# Shaping a minibinder against a MobA-like NTP transferase domain

The surface covered by this binder ran along an exposed strand of the target and onto the neighbouring helices and loops, mixing hydrophobic patches with a few charges. The target was a MobA-like NTP transferase domain-containing protein from Acetobacter, and the binder had 77 residues.

Target sequence: MQGMRAPLFGLVLTGGLSQRMGTDKAALPYAGRPQLVRAFTLLSARVASCFVSLREAQCHDPLRRQYPVIVDTLENCGPTAGLVAAHTAYPEAAWLVLACDMPLMDGASLDALIAARDPRYHAVAFRSAYDGLPEPLCTIWEPPALALLCQQVTAGALSPRKVLTGETTRVLSARNPAVLNNVNTGEERERAVEMMENRRDGVCGE

Starting binder: QVYFSIKFGKNFKVTLTARKDGFSIEIEFRVKLGNLIIKAKIIYYFDKPISEEELKEFFEIHKERLKKILKNYKFLR

Backbone model:
């Protein structure tokens, strides 16, 4: 690729255990495969290098050790810790980020984010159907946005959404908003699995 | 478990760790952001002894970063 755009890397965010399910969300199967495997496959097909973000206590876990990992060390920062660690490791890269709690995410939606990259914007995000604000955990972060995030962390501002609400974020509407559904409970998982099965059965409305 | 570790100043460390089920390569670096020290670590896992080709690929991926560190730091042993 010629030009001035940062190389695009991938980062799968592996969250902690769901308190409502008491299990590791990354290990939960969807369509017969652990969600981490599904998310990594989606990203790695579209990026130059792909990594799993995890905390030190999760190192050497058999599921995660199949892939290169970036270990975050910031305490109590939530997903921001993974973003800061990724930027620290590869400061010249842009990052396509995907959390494991979005099992309905698909390649077409990720392709839409990638196609919307533009030098005038420092991030590309979908508009959340929940609150109308940019979704931070399925998002492309360009180096300037990550630099700002790191700066805000030093001032105690830990929310990645605060960076994304600025004027340099390109916000898209997902063609199928369900791809952004977070799955945190067994009921939500059952519905997500049902929706995946319905997609395979033919022409899908919504 | 047998490992080998090389530090390049206080900001960059490469560690090879041998395990009974394979080995890992860890790259740890530190960055100062204002008054905050951020450490980041990249880990590559191998479930078998690394081949010469895989080792070359690892160093090619990281060679520019390693070159910068070699230029700016004395080796420690």

At the start, the binder's fourth strand paired with target V69 and V71 through backbone hydrogen bonds, while its third strand and its helix lay beside it. All structures and outcomes here were computed, and none was confirmed by experiment. Each round was compared with the baseline, the best design up to that point.

## Round 1: R19D and L36K

With R19D and L36K, the predicted complex held about as well as before. Binder R19, in a loop, had rested on target H60 near the like-charged target R65, which the aspartate only grazed. Binder L36 had touched target T154, whereas the lysine merely brushed V153.

Relief of charge repulsion may have offset the lost packing and the loss of binder D21's salt bridge to target R65. The baseline stayed.

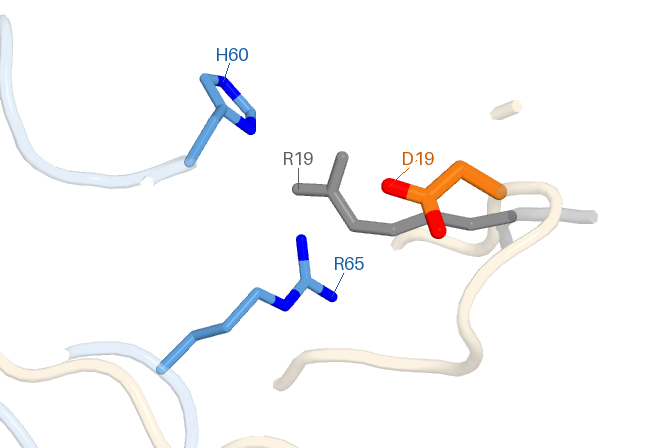
R19D near target H60 and R65, with the old side chain in gray, the new one in orange and target residues in blue. The close-ups each come from a single predicted structure, whose polar contacts are dashed; the text goes by what most predictions agree on, which may be fewer bonds.

## Round 2: I38L and K68I

Once I38L and K68I were made, the modelled interaction was strengthened. On the fourth strand, leucine kept isoleucine's contacts with target L74 and V84. On the helix, K68 had made no steady contact, but isoleucine settled against target E92. Binder V31 left target T88.

The added helix contact was a plausible cause, though a better-fitting leucine could also have contributed. Both replacements entered the baseline.

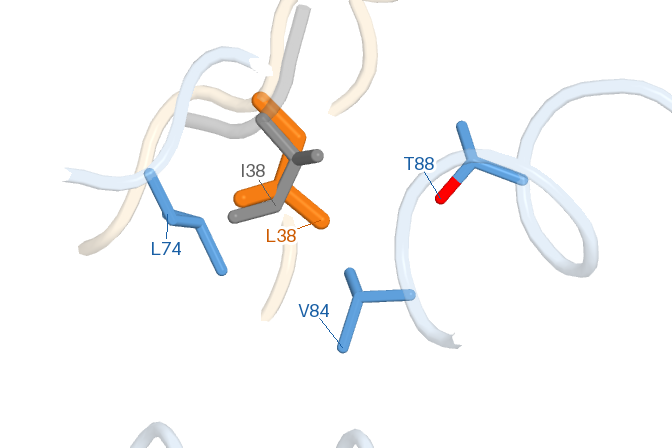
I38L beside target L74, V84 and T88.

## Round 3: K41L and L76R

The predicted outcome of K41L and L76R was a loss of engagement. Binder K41 had formed a salt bridge with target E56. Leucine preserved the backbone bond and packing with target V71 but had no charge to offer. Binder position 76 made no steady contact either way, so the missing salt bridge seemed the likelier cause. Neither replacement was kept.

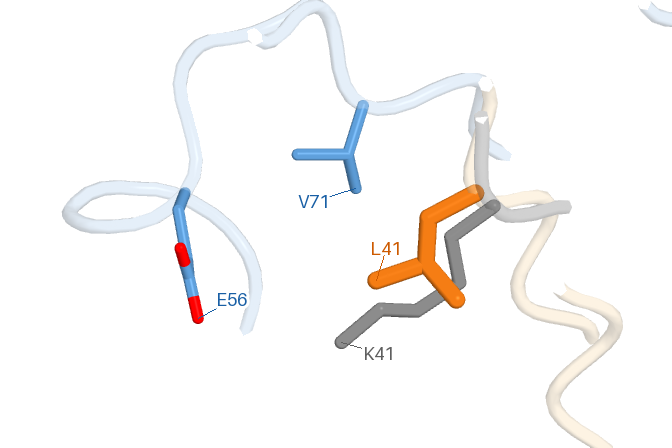
K41L with target E56 and V71.

## Round 4: L38A and K41A

Owing to L38A and K41A, the computed complex weakened sharply, and no reliable binding arrangement emerged. Binder L38 had covered target L74 and V84, and binder K41 had reached E56 and V71. Alanines were presumably too short for these jobs, but their separate costs could not be told apart. The pair was discarded.

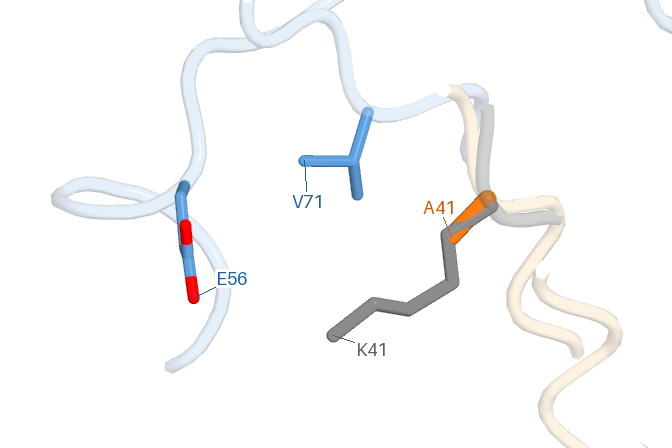
K41A with target E56 and V71.

## Round 5: I42L and Y73F

Once I42L and Y73F were in place, the predicted interaction was greatly strengthened. Binder I42 had lain against target F51, A89 and Y90, while leucine met I70 and Y90. In the loop after the binder's helix, Y73 had lacked a steady partner, but phenylalanine rested on target T88. Binder Y45 also gained a hydrogen bond to target H60, although binder Y44 lost one to Y90.

Moving the branch point at 42 may have improved the fit, and removing the hydroxyl at 73 may have eased burial. Neither was tested alone, and both joined the baseline.

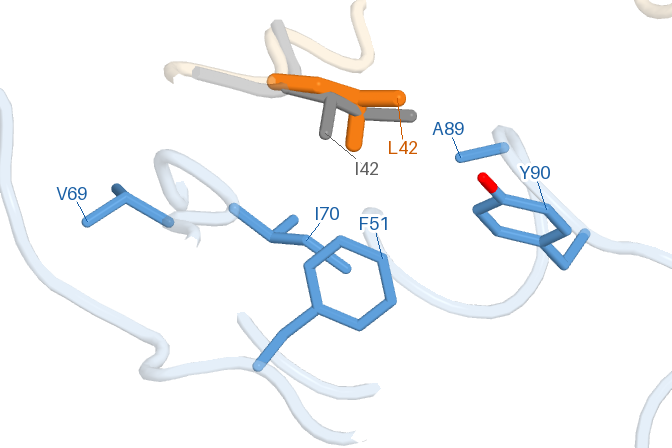
I42L among target F51, V69, I70, A89 and Y90.

## Round 6: L33F and R65H

For L33F and R65H, the computed outcome was a large loss. Binder L33, on the third strand, had touched target C150, Q151 and T154; phenylalanine shifted to H87, T88 and C150. Binder R65, on the helix, had hydrogen-bonded to the backbone of target A89 and formed a salt bridge with E92. Histidine only leaned on target F9 and Y90.

Being shorter and mostly neutral, histidine probably could not stand in for arginine, though the bulkier phenylalanine may have shared the blame. The baseline stood.

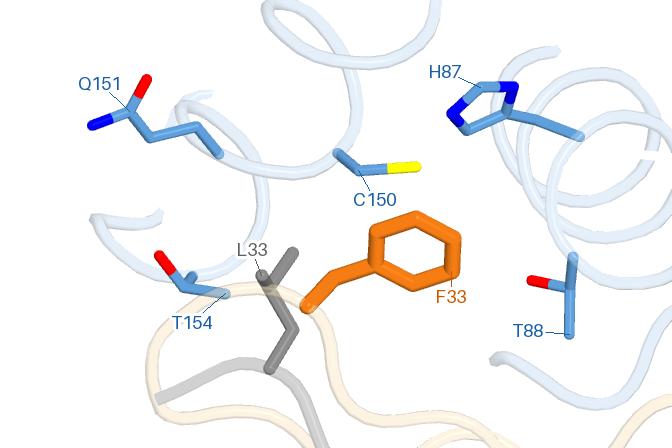
L33F with target H87, T88, C150, Q151 and T154.

## Round 7: A40E and L42M

Owing to A40E and L42M, the modelled complex became much weaker. Binder A40 had nestled against target T88 and A89, while glutamate touched A85 instead. Methionine at 42 traded target I70 for A89, and binder R65 lost its salt bridge to target E92.

A large, charged side chain probably suited the snug space at 40 poorly, but methionine could have cost something too. Both were dropped.

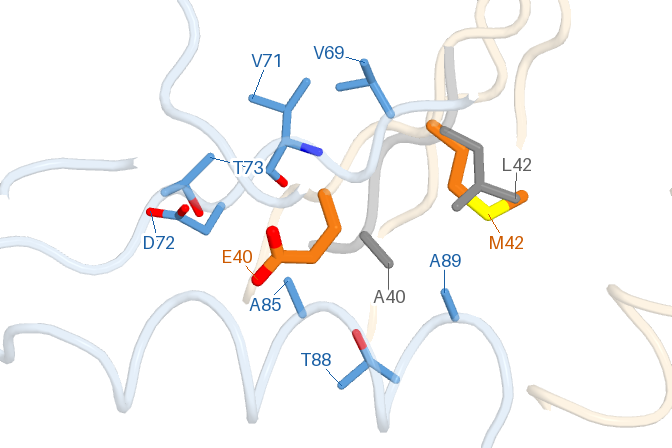
L42M and A40E near target V69, V71, A85, T88 and A89.

## Round 8: K41N and I69Y

Once K41N and I69Y were made, the predicted interaction was badly undermined, leaving no trustworthy placement of the binder. Asparagine lacked the length and charge that K41 had brought to target E56. Tyrosine may have crowded the spot where binder I69, on the helix, had met target A89 and P91. Neither was carried forward.

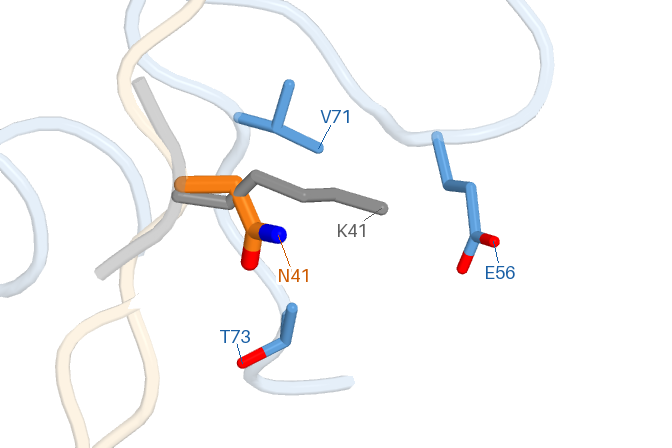
K41N near target E56, V71 and T73.

## Round 9: I43A

The modelled outcome of I43A was a steep loss of engagement. Binder I43 had packed against target C59, V69 and V71. Alanine retained only the backbone hydrogen bond to V69, and the binder's R19 and D21 lost their hold on target H60 and R65.

This lone replacement suggested that strand pairing needed a substantial hydrophobic side chain on top of it. Isoleucine stayed.

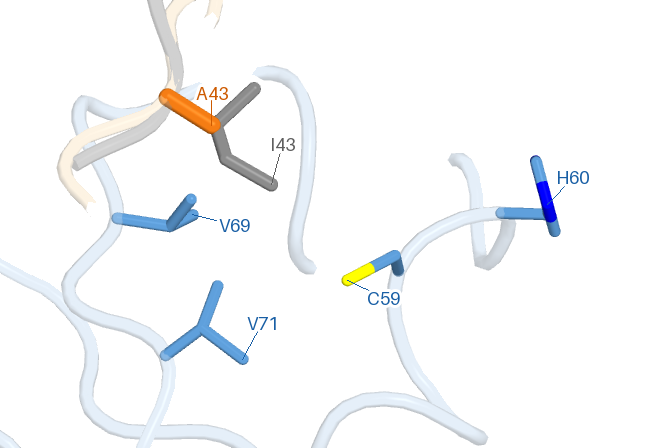
I43A with target C59, H60, V69 and V71.

## Round 10: L42A

Owing to L42A, the predicted complex weakened greatly. Leucine had sat firmly against target I70 and Y90, but alanine scarcely reached them or V69. Binder F29 picked up target T88 and A89 without making up the difference. The likely problem was an unfilled hydrophobic space, and leucine remained in the baseline.

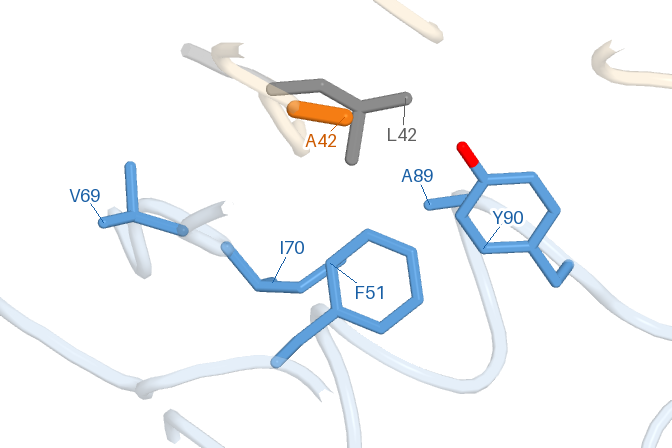
L42A among target F51, V69, I70, A89 and Y90.

## Round 11: A40P

Once A40P was introduced, the computed interaction was undermined. Alanine had touched target T88 and A89; proline touched A85 and T88, and binder L36, L38 and I68 even gained contacts.

The contacts therefore did not explain the decline. Proline has a restricted backbone and no amide hydrogen, which may have strained the strand. Alanine was retained.

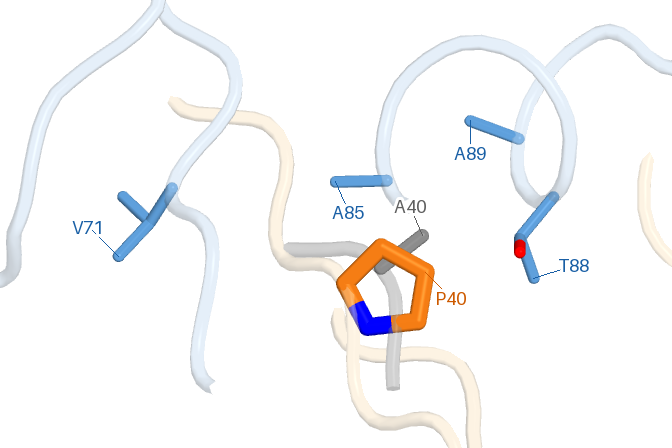
A40P beside target V71, A85, T88 and A89.

## Round 12: A40G and I43V

Together, A40G and I43V brought a large predicted loss. Glycine gave up alanine's packing on target T88 and A89. Valine still bonded to and touched target V69, but no longer reached C59 or V71. Each replacement removed just one carbon, hinting at a closely fitted strand, although glycine's flexibility may also have mattered. The baseline was unchanged.

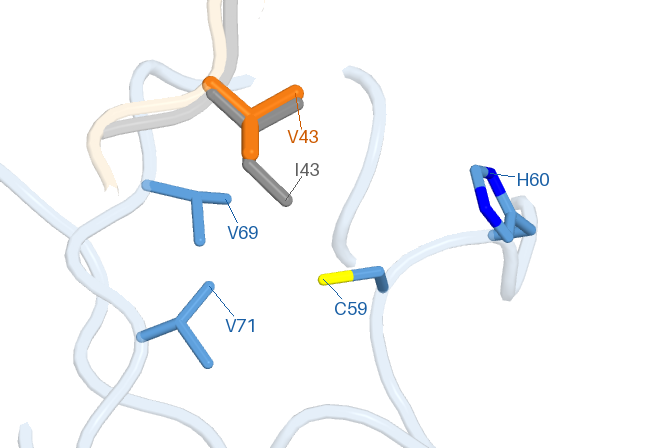
I43V with target C59, H60, V69 and V71.

## Round 13: L42M and I69T

Owing to L42M and I69T, the computed complex was far weaker. Methionine kept leucine's partners, target I70 and Y90, and added F51 and A89. Threonine at binder position 69 lost isoleucine's contacts with target A89 and P91.

The smaller, polar threonine may have loosened the helix's grip. However, methionine had also appeared in the losing pair of round 7, so it could not be cleared. Both were set aside.

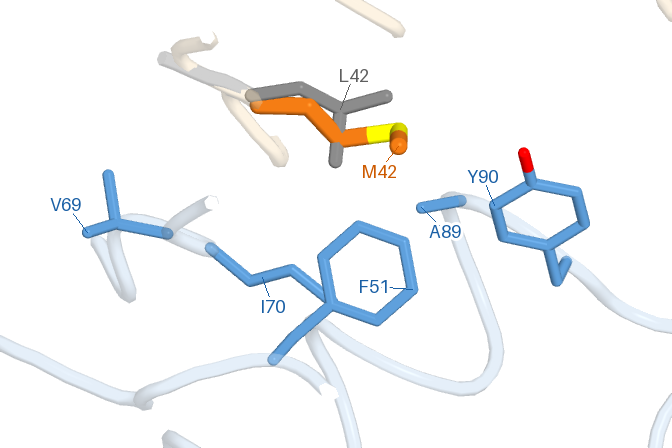
L42M among target F51, V69, I70, A89 and Y90.

## Round 14: R19Q and L36S

Once R19Q and L36S were made, the modelled interaction was severely undermined, with no dependable bound structure. Binder R19 had touched target H60, and binder L36 had touched T154. Yet both contacts had been surrendered without net harm in round 1, on an earlier baseline, so they did not readily explain this result. The pair was not kept.

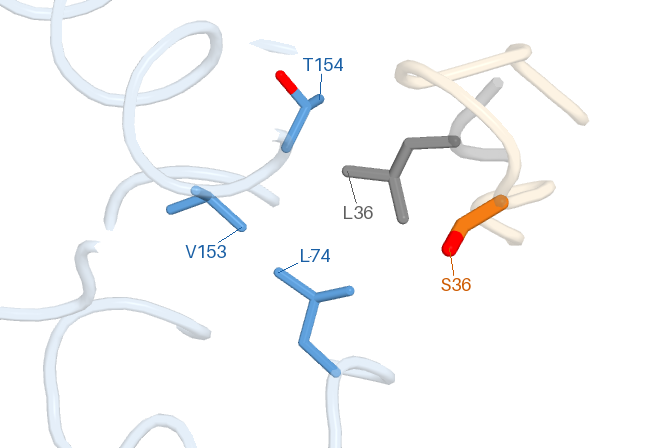
L36S near target L74, V153 and T154.

## Round 15: G22W

The predicted outcome of G22W was an improvement. The binder's loop glycine had hardly reached target R65, whereas tryptophan lay against both H60 and R65. Binder R19 left H60, and binder D21 lost its salt bridge and backbone bond to target R65.

A broad aromatic ring suits the flat faces of histidine and arginine, and that packing apparently outweighed the lost polar contacts. G22W joined the baseline.

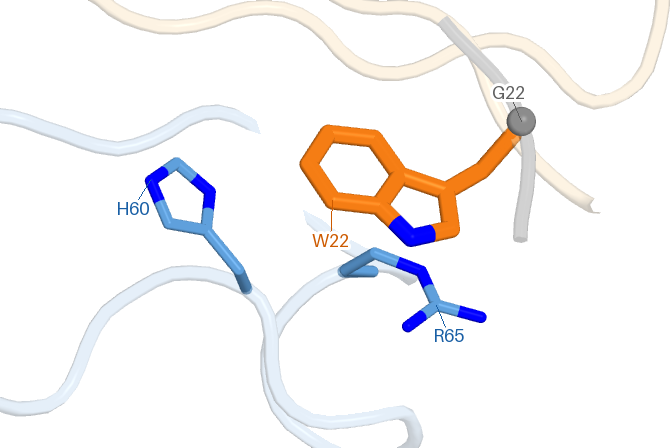
G22W with target H60 and R65.

## Round 16: A40P and Y45W

With A40P and Y45W, the modelled complex weakened considerably. Proline kept alanine's contacts with target T88 and A89 and added A85. Binder Y45 had hydrogen-bonded to the side chain and backbone of target H60. Tryptophan instead bonded to the backbone of target Y67 and lay against C59 and R65.

Proline had already hurt on its own, so the cost of leaving H60 remained uncertain. Neither replacement was adopted.

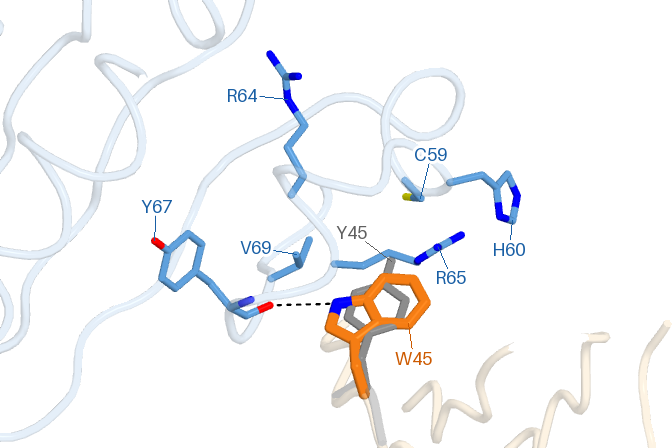
Y45W with target C59, H60, R64, R65, Y67 and V69.

## What the predictions favored

The best design came from round 15 and carried G22W, I38L, I42L, K68I and Y73F. It had a confidently modelled interface and was predicted to bind far better than the start.

Final binder: QVYFSIKFGKNFKVTLTARKDWFSIEIEFRVKLGNLILKAKLIYYFDKPISEEELKEFFEIHKERLKIILKNFKFLR

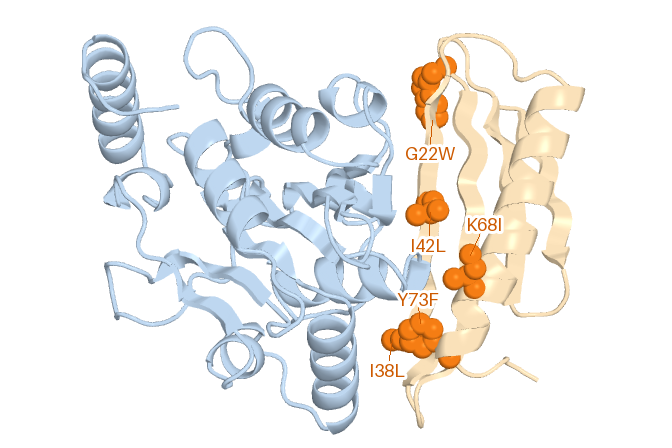
The whole final complex, with the target in pale blue, the binder in pale orange and side chains that differ from the start as orange spheres.

The predictions favored a closely fitted fourth strand, paired with target V69 and V71. Single replacements supported alanine over proline at binder position 40, hydrophobic bulk in L42 against target I70, and I43 across target C59, V69 and V71. They also supported binder W22 against target H60 and R65.

Paired replacements pointed less firmly to positive charges at binder K41 and R65, facing target E56 and E92. They likewise suggested keeping binder Y45 for hydrogen bonds to target H60, and hydrophobic L33, I69 and F73 against target C150, A89 and T88, respectively.

The changes to avoid were proline at binder position 40 and alanine at 42 or 43. Glycine or glutamate at 40, methionine at 42, valine at 43 and uncharged residues at 41 were also suspect, having appeared only in pairs predicted to weaken binding.